The starting design is a 78-residue minibinder, built from a helix, strands and loops, that has no well-defined position on its target, a putative lincosamide nucleotidyltransferase from Tetragenococcus halophilus. All structures and binding outcomes here come from computer prediction, not experiment.

Target sequence: MCLVDKNGTLRQNLQILKESDINRRTTENIEQVYNNFLNAFLFGINVWKRGEHARALECLYYTQRFYLQLIRITEKTTNHWVNPFTQLENELSNKAYESFKKGTAPLKNEAIHEAYIHLLKSSKKILKQLGQEYSVTDFTQIIKEIEAYSLEN

Starting binder sequence: MKKKFDFEEVVKILTLGETPTYKFEIDGKKILVFESKDMVNIKVYDEKKNKLYNYFYDKKKGKLFKLEQDPGQYFFHP

Predicted complex (target, then binder):
């Protein structure tokens, strides 16, 4: 047992157990996740707008990460929280997985932008659904303004 | 060897290595500013409250948005 954790296997397993014990389906966490999503989104859009398309694709990964955390709250599959990409094919409903796929992109300028816009629009729908069960802050106006900004040249 | 919250390391992860335009430390708060053509992103870490605040200023509309982040949210490197 003594050197077992040199490669981080024990620590990773303990992190998974800790994650599964935490209630992630709360108003506070939903708002934190959505704020993280919008922060990653805006940073990525600014990178895209200045023509750094490869880097914008890299930034899209972090936007996807927070999107998936939101989806996992909705689908009650928050056991893989820190890396929500884990076992997506098995842990997301087919509908949710197909929606996530539309938020991915190859390294192409317009495809990357379309993926960002899809994630924003889809996240708005998910947040409205969560708003029926949780007293979440109203993000409608800020989402509208962020979308308008993201579509401007 | 204790791991402590490293504001600049977390922001480096969040911005994928972006170099801040300006860096300040005022009244126990650490501030990083990322300026682009149409927007300014201002990240403020309040050490006393252990809170990370994000502000986005839309230069064209003169409008400021506040988006909070919990520094306890964990980001892994690949």
């Amino acid at each position: 047992m003594c050197l077992v954790d040199k490669n981080g296997t024990l620590r990773q397993n303990l992190q998974i157990l800790k994650e599964s014990d935490i209630n992630r389906r709360t108003t506070e966490n939903i708002e934190q996740v959505y704020n993280n999503f919008l922060n990653a989104f805006l940073f990525g859009i600014n990178v895209w707008k200045r023509g750094e398309h490869a880097r914008a694709l890299e930034c899209l990964y972090y936007t996807q990460r927070f999107y998936l955390q939101l989806i996992r709250i909705t689908e009650k599959t928050t056991n893989h929280w820190v890396n929500p990409f884990t076992q997506l094919e098995n842990e997301l409903s087919n509908k949710a997985y197909e929606s996530f796929k539309k938020g991915t992109a190859p390294l192409k300028n317009e495809a990357i932008h379309e993926a960002y816009i899809h994630l924003l629009k889809s996240s708005k729908k998910i947040l409205k659904q969560l708003g029926q069960e949780y007293s979440v802050t109203d993000f409608t106006q800020i989402i509208k303004e962020i979308e308008a900004y993201s579509l401007e040249n | 060897m204790k791991k402590k919250f490293d504001f600049e390391e977390v922001v480096k992860i969040l911005t994928l290595g972006e170099t801040p335009t300006y860096k300040f430390e005022i009244d126990g708060k650490k501030i990083l500013v990322f300026e682009s053509k149409d927007m300014v992103n201002i990240k403020v870490y309040d050490e006393k409250k252990n809170k990370l605040y994000n502000y986005f200023y839309d230069k064209k509309k003169g409008k400021l948005f506040k988006l909070e982040q919990d520094p306890g949210q964990y980001f892994f490197h690949p």

Mutations are always in the binder. Each variant is built on and compared with the reference, the best design up to that point.

## Variant 1

On balance, p.Lys63Gln/p.Leu67Met/p.Phe75Trp is a predicted loss for binding. Binder positions 63 and 67 lie on strand 5, and 75 in a loop. Neither design docks reliably, so contacts cannot explain the difference.

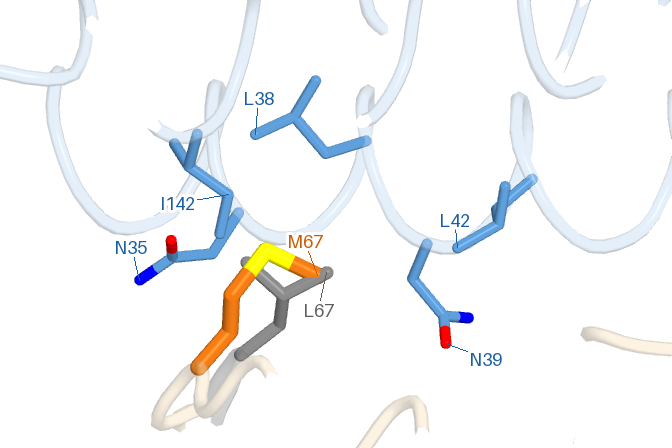
Close-up of p.Leu67Met with target Leu38, Asn39 and Leu42, showing the old side chain in gray, the new in orange and target residues in blue. Dashes in these pictures mark polar contacts in a single prediction; the text goes by what most predictions agree on, which may be fewer bonds.

## Variant 2

When p.Leu67Thr is introduced into the reference, predicted binding declines. Threonine is smaller and more polar than leucine, so this strand position may prefer hydrophobic bulk, but there is still no settled pose to check that against.

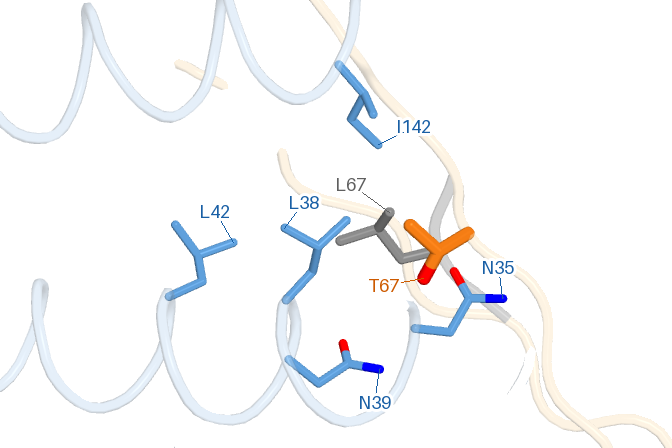
Close-up of p.Leu67Thr with target Leu38, Asn39 and Leu42.

## Variant 3

Relative to the reference, p.Met39His gives a better predicted binder. A defined pose appears, with the new histidine on strand 3 resting against target Asn46 and Arg50. A polar ring probably suits these polar neighbors better than methionine does. This variant becomes the reference.

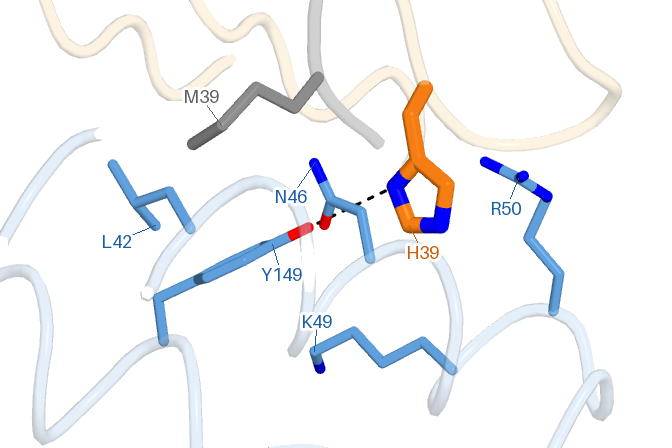
Close-up of p.Met39His with target Asn46, Lys49 and Arg50.

## Variant 4

The mutation p.Gln69Ser amounts to a loss for predicted binding. Gln69, in a binder loop, lies against target Asn39, and with serine the pose becomes uncertain again. The shorter side chain may be unable to reach the target helix.

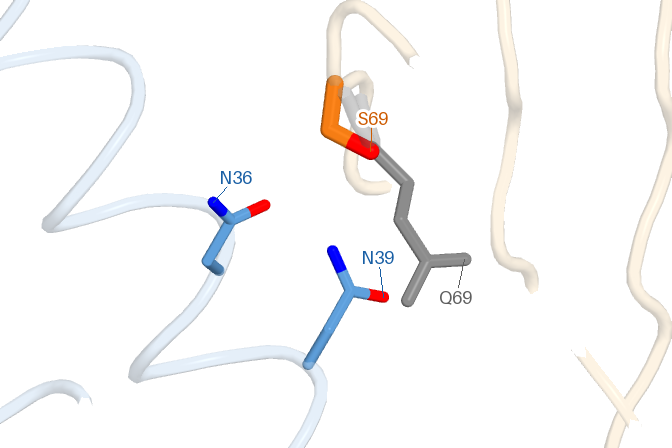
Close-up of p.Gln69Ser with target Asn36 and Asn39.

## Variant 5

With p.Lys43Ala/p.Asp70Pro added, modelled binding improves. Binder position 43, on strand 3, makes no lasting contact either way. In the loop, Asp70 meets only target Gln32, whereas Pro70 also covers Asn35 and Asn36, and neighboring binder Gln69 gains a hydrogen bond to Asn36. Binder Asn54 loses its packing on target Asn39, and binder Gln73 its hydrogen bond to target Gln32.

Proline may stiffen the loop in a useful shape, though its effect is not separated from the alanine's. Both mutations are kept.

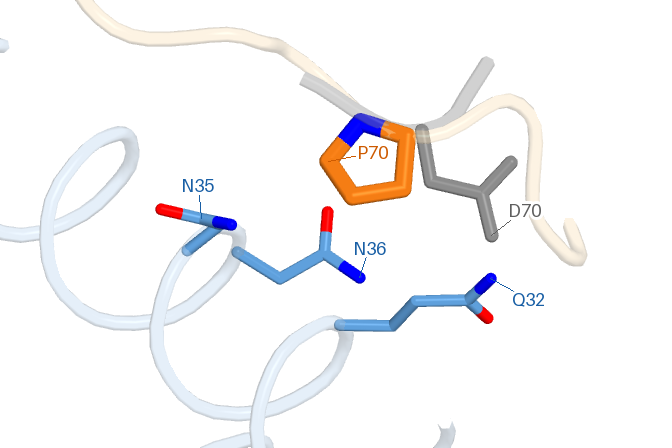
Close-up of p.Asp70Pro with target Gln32, Asn35 and Asn36.

## Variant 6

Compared with the reference, p.Leu16Met/p.Glu18Lys yields a far poorer predicted binder. In the reference, binder loop residue Leu16 sits against target Glu58, Cys59 and Tyr62. Nearby Glu18 rests on target Phe43 and Arg55 and forms salt bridges with Arg50 and Arg55. The variant has no dependable pose. Repulsion between the lysine and the arginines is a likely cause, but the methionine may contribute.

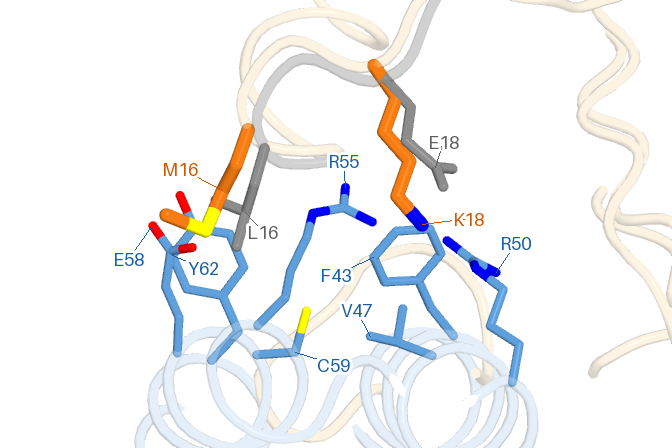
The p.Leu16Met/p.Glu18Lys variant laid onto the earlier design's pose, with target Arg50, Arg55, Glu58, Cys59 and Tyr62.

## Variant 7

Taken together, p.His39Gln/p.Phe76Pro is a predicted gain for binding. Binder Gln39 keeps the histidine's packing on target Asn46 and Arg50, and adds hydrogen bonds to the Asn46 backbone and to Arg50. In the binder loop, Pro76 grazes target Tyr62, where Phe76 has no consistent contact. Glutamine's flexible amide, both donor and acceptor, offers a plausible explanation, although the proline may help too. Both pass into the reference.

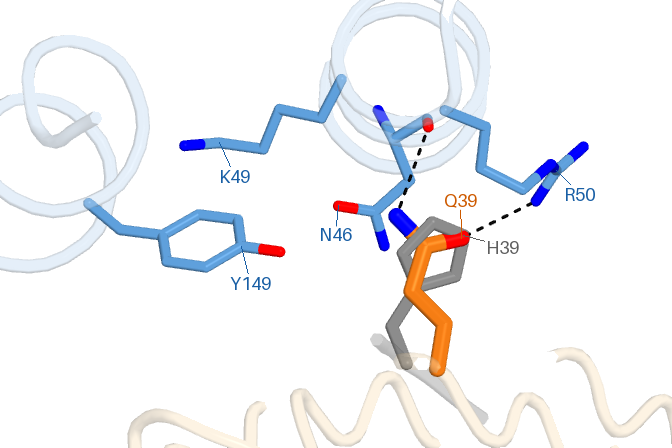
Close-up of p.His39Gln with target Asn46, Lys49 and Arg50.

## Variant 8

When p.Ile26Lys/p.Asn50Asp/p.Phe75Leu enters the reference, predicted binding improves. Binder positions 26 and 50, on strands 1 and 4, have no regular contact before or after. Loop residue Phe75 only brushes target Tyr62 and Arg65, while Leu75 settles against them, and binder Tyr74 loses its packing on target Phe66. The smaller leucine may fit more snugly, but credit cannot be divided among the mutations. All three are carried forward.

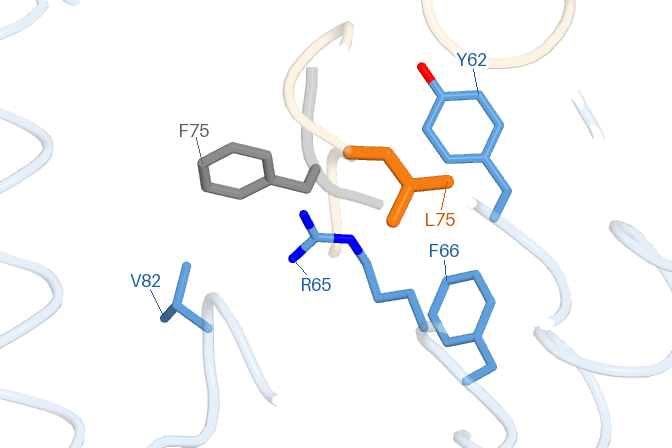
Close-up of p.Phe75Leu with target Tyr62, Arg65 and Phe66.

## Variant 9

Against the reference, p.Glu18Asp/p.Glu68Lys makes a poorer predicted binder. Binder Asp18 retains the salt bridge to target Arg55, but loses the one to Arg50 and the packing on Phe43 and Arg55. On strand 5, binder residue 68 hydrogen-bonds to target Asn39 through its backbone with either side chain. The shorter reach of aspartate is the visible suspect, though the charge reversal at 68 could also matter.

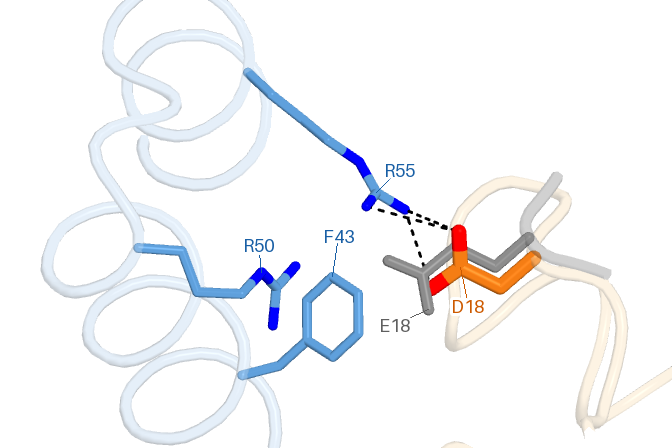
Close-up of p.Glu18Asp with target Phe43, Arg50 and Arg55.

## Variant 10

The pair p.Leu16Val/p.Lys63Gln counts as a loss for computed binding. Binder Val16 keeps leucine's contacts with target Glu58, Cys59 and Tyr62 and adds a backbone hydrogen bond to Arg55. Binder Lys63 forms a salt bridge with target Glu145, whereas neutral Gln63 only skims Glu145 and Tyr149. A new salt bridge from binder Lys61 to target Glu152 does not rescue the variant. Losing the charge at 63 may be the main cost, but it is not tested alone.

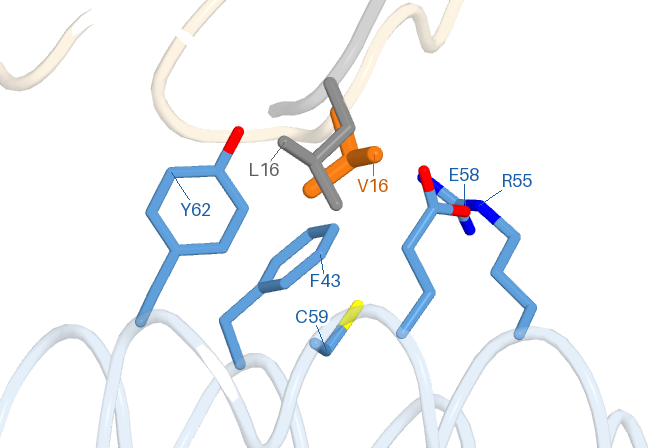
Close-up of p.Leu16Val with target Arg55, Glu58, Cys59 and Tyr62.

## Variant 11

Once p.Asn41His/p.His77Met is introduced, predicted binding improves. Binder position 41, on strand 3, stays marginal, trading faint contact with target Asn46 and Arg50 for faint contact with Phe43. In the binder loop, His77 hardly reaches target Tyr62, while Met77 lies against target Val82. This hydrophobic pairing may account for the gain, though it arrives together with the histidine. Both mutations are retained.

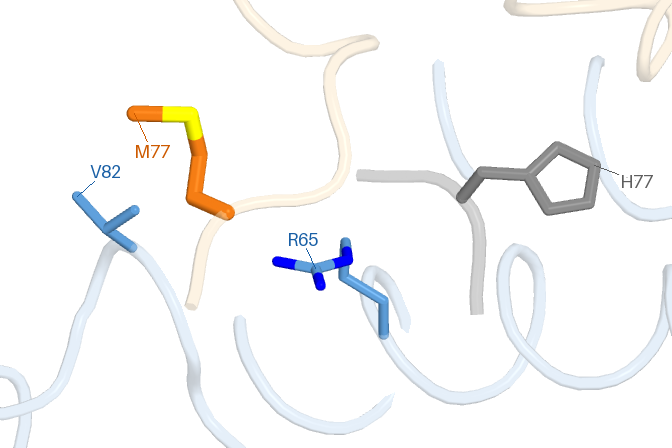
Close-up of p.His77Met with target Arg65 and Val82, the old binder laid onto the new pose.

## Variant 12

Relative to the reference, p.Gln39Met/p.Gln73Phe produces a far poorer predicted binder. Binder Gln39 hydrogen-bonds to target Asn46 and Arg50, and binder loop residue Gln73 to target Asn29, Gln32 and Asn36. Neither hydrophobic replacement can reproduce those bonds, which probably explains why a clear pose disappears. Met39 also goes with an undefined pose in the starting design, so the phenylalanine's share is uncertain.

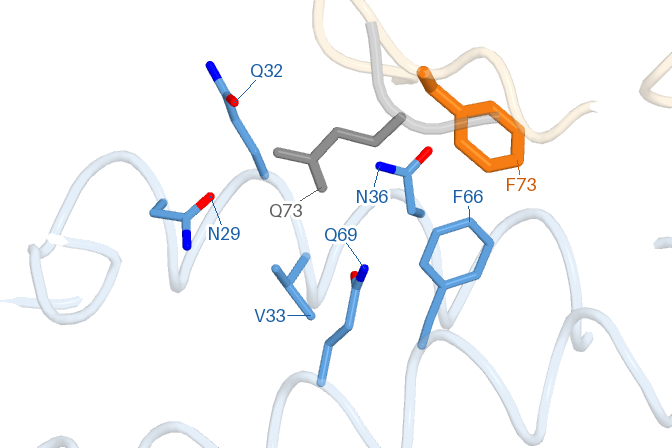
Close-up of p.Gln73Phe, the variant laid onto the earlier design's pose, with target Asn29, Gln32 and Asn36.

## Variant 13

Overall, p.Phe56Val/p.Lys61Tyr/p.Tyr74Val makes little difference to predicted binding. On binder strand 4, Val56 keeps contact with target Leu42 but loses Phe43. In the binder loops, Tyr61 still meets target Glu152 and swaps lysine's hydrogen bond to the Asn153 backbone for packing on Tyr149. Val74 gives up slight contact with target Tyr62 and Phe66.

The pose also shifts. Binder His41 engages target Phe43 and Asn46, while binder Thr15 loses target Phe43 and Arg55, and binder Leu16 loses target Glu58. Gains and losses may cancel, and the reference is unchanged.

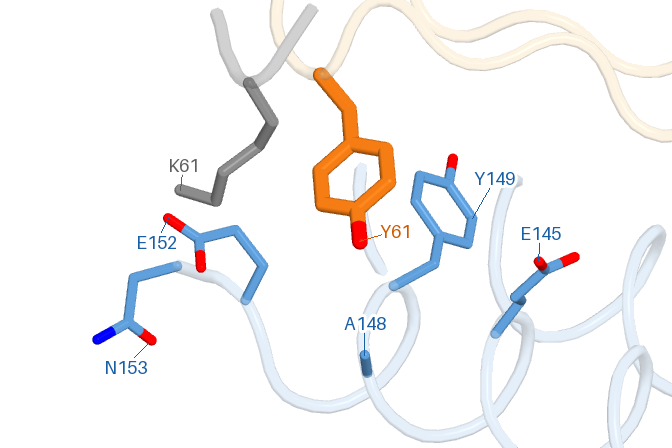
Close-up of p.Lys61Tyr with target Tyr149, Glu152 and Asn153.

## Variant 14

When p.Leu14Met is introduced, modelled binding holds about steady. Either side chain on the binder helix makes only glancing contact with target Phe43 and Tyr62, which probably explains the tolerance. Binder Leu75 picks up packing on target Arg65 without evident benefit. The reference keeps Leu14.

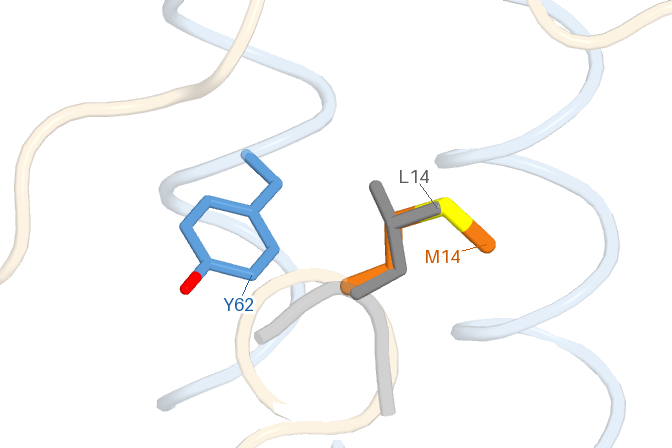
Close-up of p.Leu14Met with target Tyr62.

## Variant 15

Compared with the reference, p.Phe65His/p.Tyr74Met gives a far poorer predicted binder. Phe65, on binder strand 5, nestles among target Leu42, Ile142, Glu145, Ile146 and Tyr149, while binder Tyr74 only grazes target Tyr62 and Phe66. The variant has no reliable pose. A polar histidine in this largely hydrophobic patch is the likelier cause, especially as variant 13 replaces Tyr74 with little net effect.

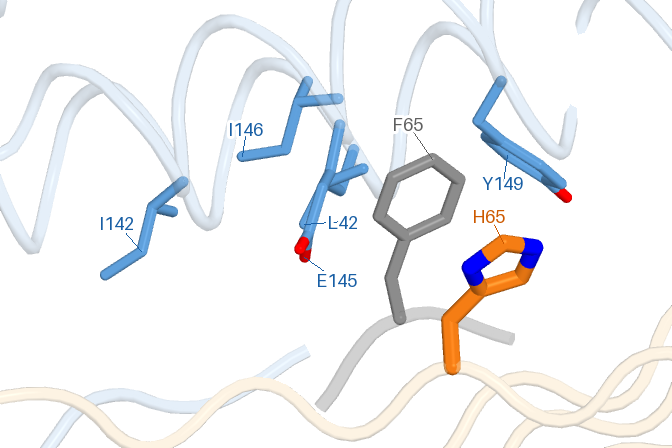
Close-up of p.Phe65His with target Leu42, Ile142, Ile146 and Tyr149.

## Variant 16

The mutation p.Glu18Tyr is a predicted loss for binding. Tyrosine preserves the packing on target Phe43 and Arg55 and hydrogen-bonds to Arg50 and Glu52, but the salt bridges go. Binder Leu16, Gln39 and His41 gain contacts with target Arg55, Asn46 and Phe43 respectively, while binder Gln73 loses its hydrogen bonds to target Asn29 and Asn36. Together with the lysine and aspartate variants, this suggests that position 18 needs both negative charge and reach.

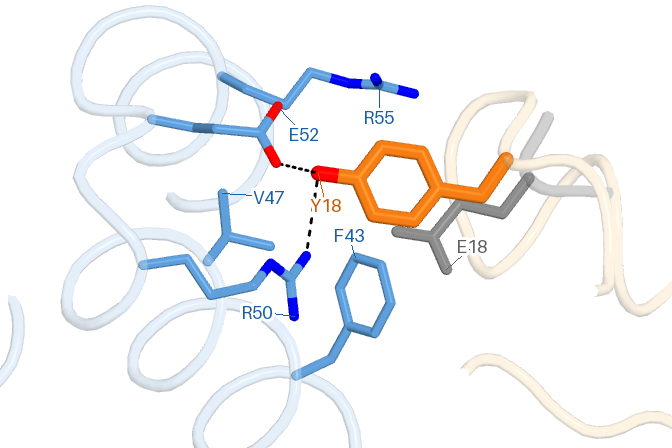
Close-up of p.Glu18Tyr with target Phe43, Arg50, Glu52 and Arg55.

## The resulting design

Variant 11 is the best design overall, with far better predicted binding than the start and a confidently modelled interface. It carries p.Ile26Lys/p.Met39Gln/p.Asn41His/p.Lys43Ala/p.Asn50Asp/p.Asp70Pro/p.Phe75Leu/p.Phe76Pro/p.His77Met.

Final binder sequence: MKKKFDFEEVVKILTLGETPTYKFEKDGKKILVFESKDQVHIAVYDEKKDKLYNYFYDKKKGKLFKLEQPPGQYLPMP

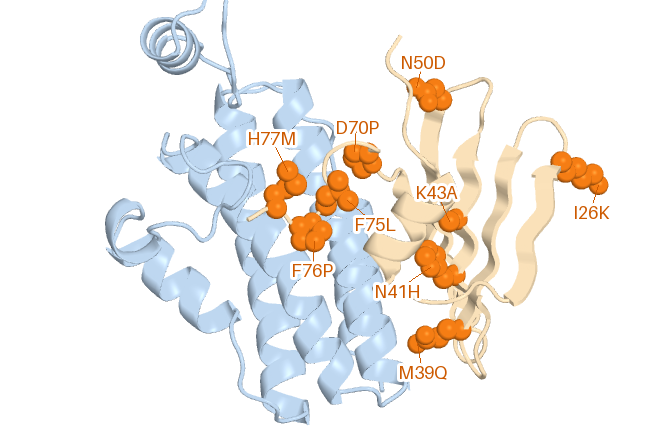
The whole final complex, with the target in pale blue, the binder in pale orange and side chains that differ from the start as orange spheres.

## What this target wants

The predictions favor hydrophobic side chains over the helical surface around target Leu42. Binder Phe65 fills the patch running to target Ile142, Ile146 and Tyr149, supported by binder Leu67 on target Leu38 and Leu42, and binder Phe56 on target Leu42 and Phe43. Elsewhere, binder Leu16 and Pro76 cover target Tyr62, and binder Met77 meets target Val82.

At polar sites, they favor long, complementary side chains. In the binder, that means glutamate at 18 for target Arg50 and Arg55, lysine at 63 for target Glu145, and glutamine at 39 for target Asn46 and Arg50. Binder Gln69 and Gln73 hydrogen-bond to the amide-rich stretch from target Asn29 to Asn36, with binder Pro70 resting alongside.

Binder positions 14 and 74 look more forgiving. The predictions argue against shortening 69, removing the hydrogen-bonding groups at 39 and 73, making 65 or 67 polar, neutralizing 63, and shortening, neutralizing or reversing the acid at 18. Several of these cautions rest on combined mutations, so the single-mutation results at 18, 39, 67 and 69 are the easiest to attribute.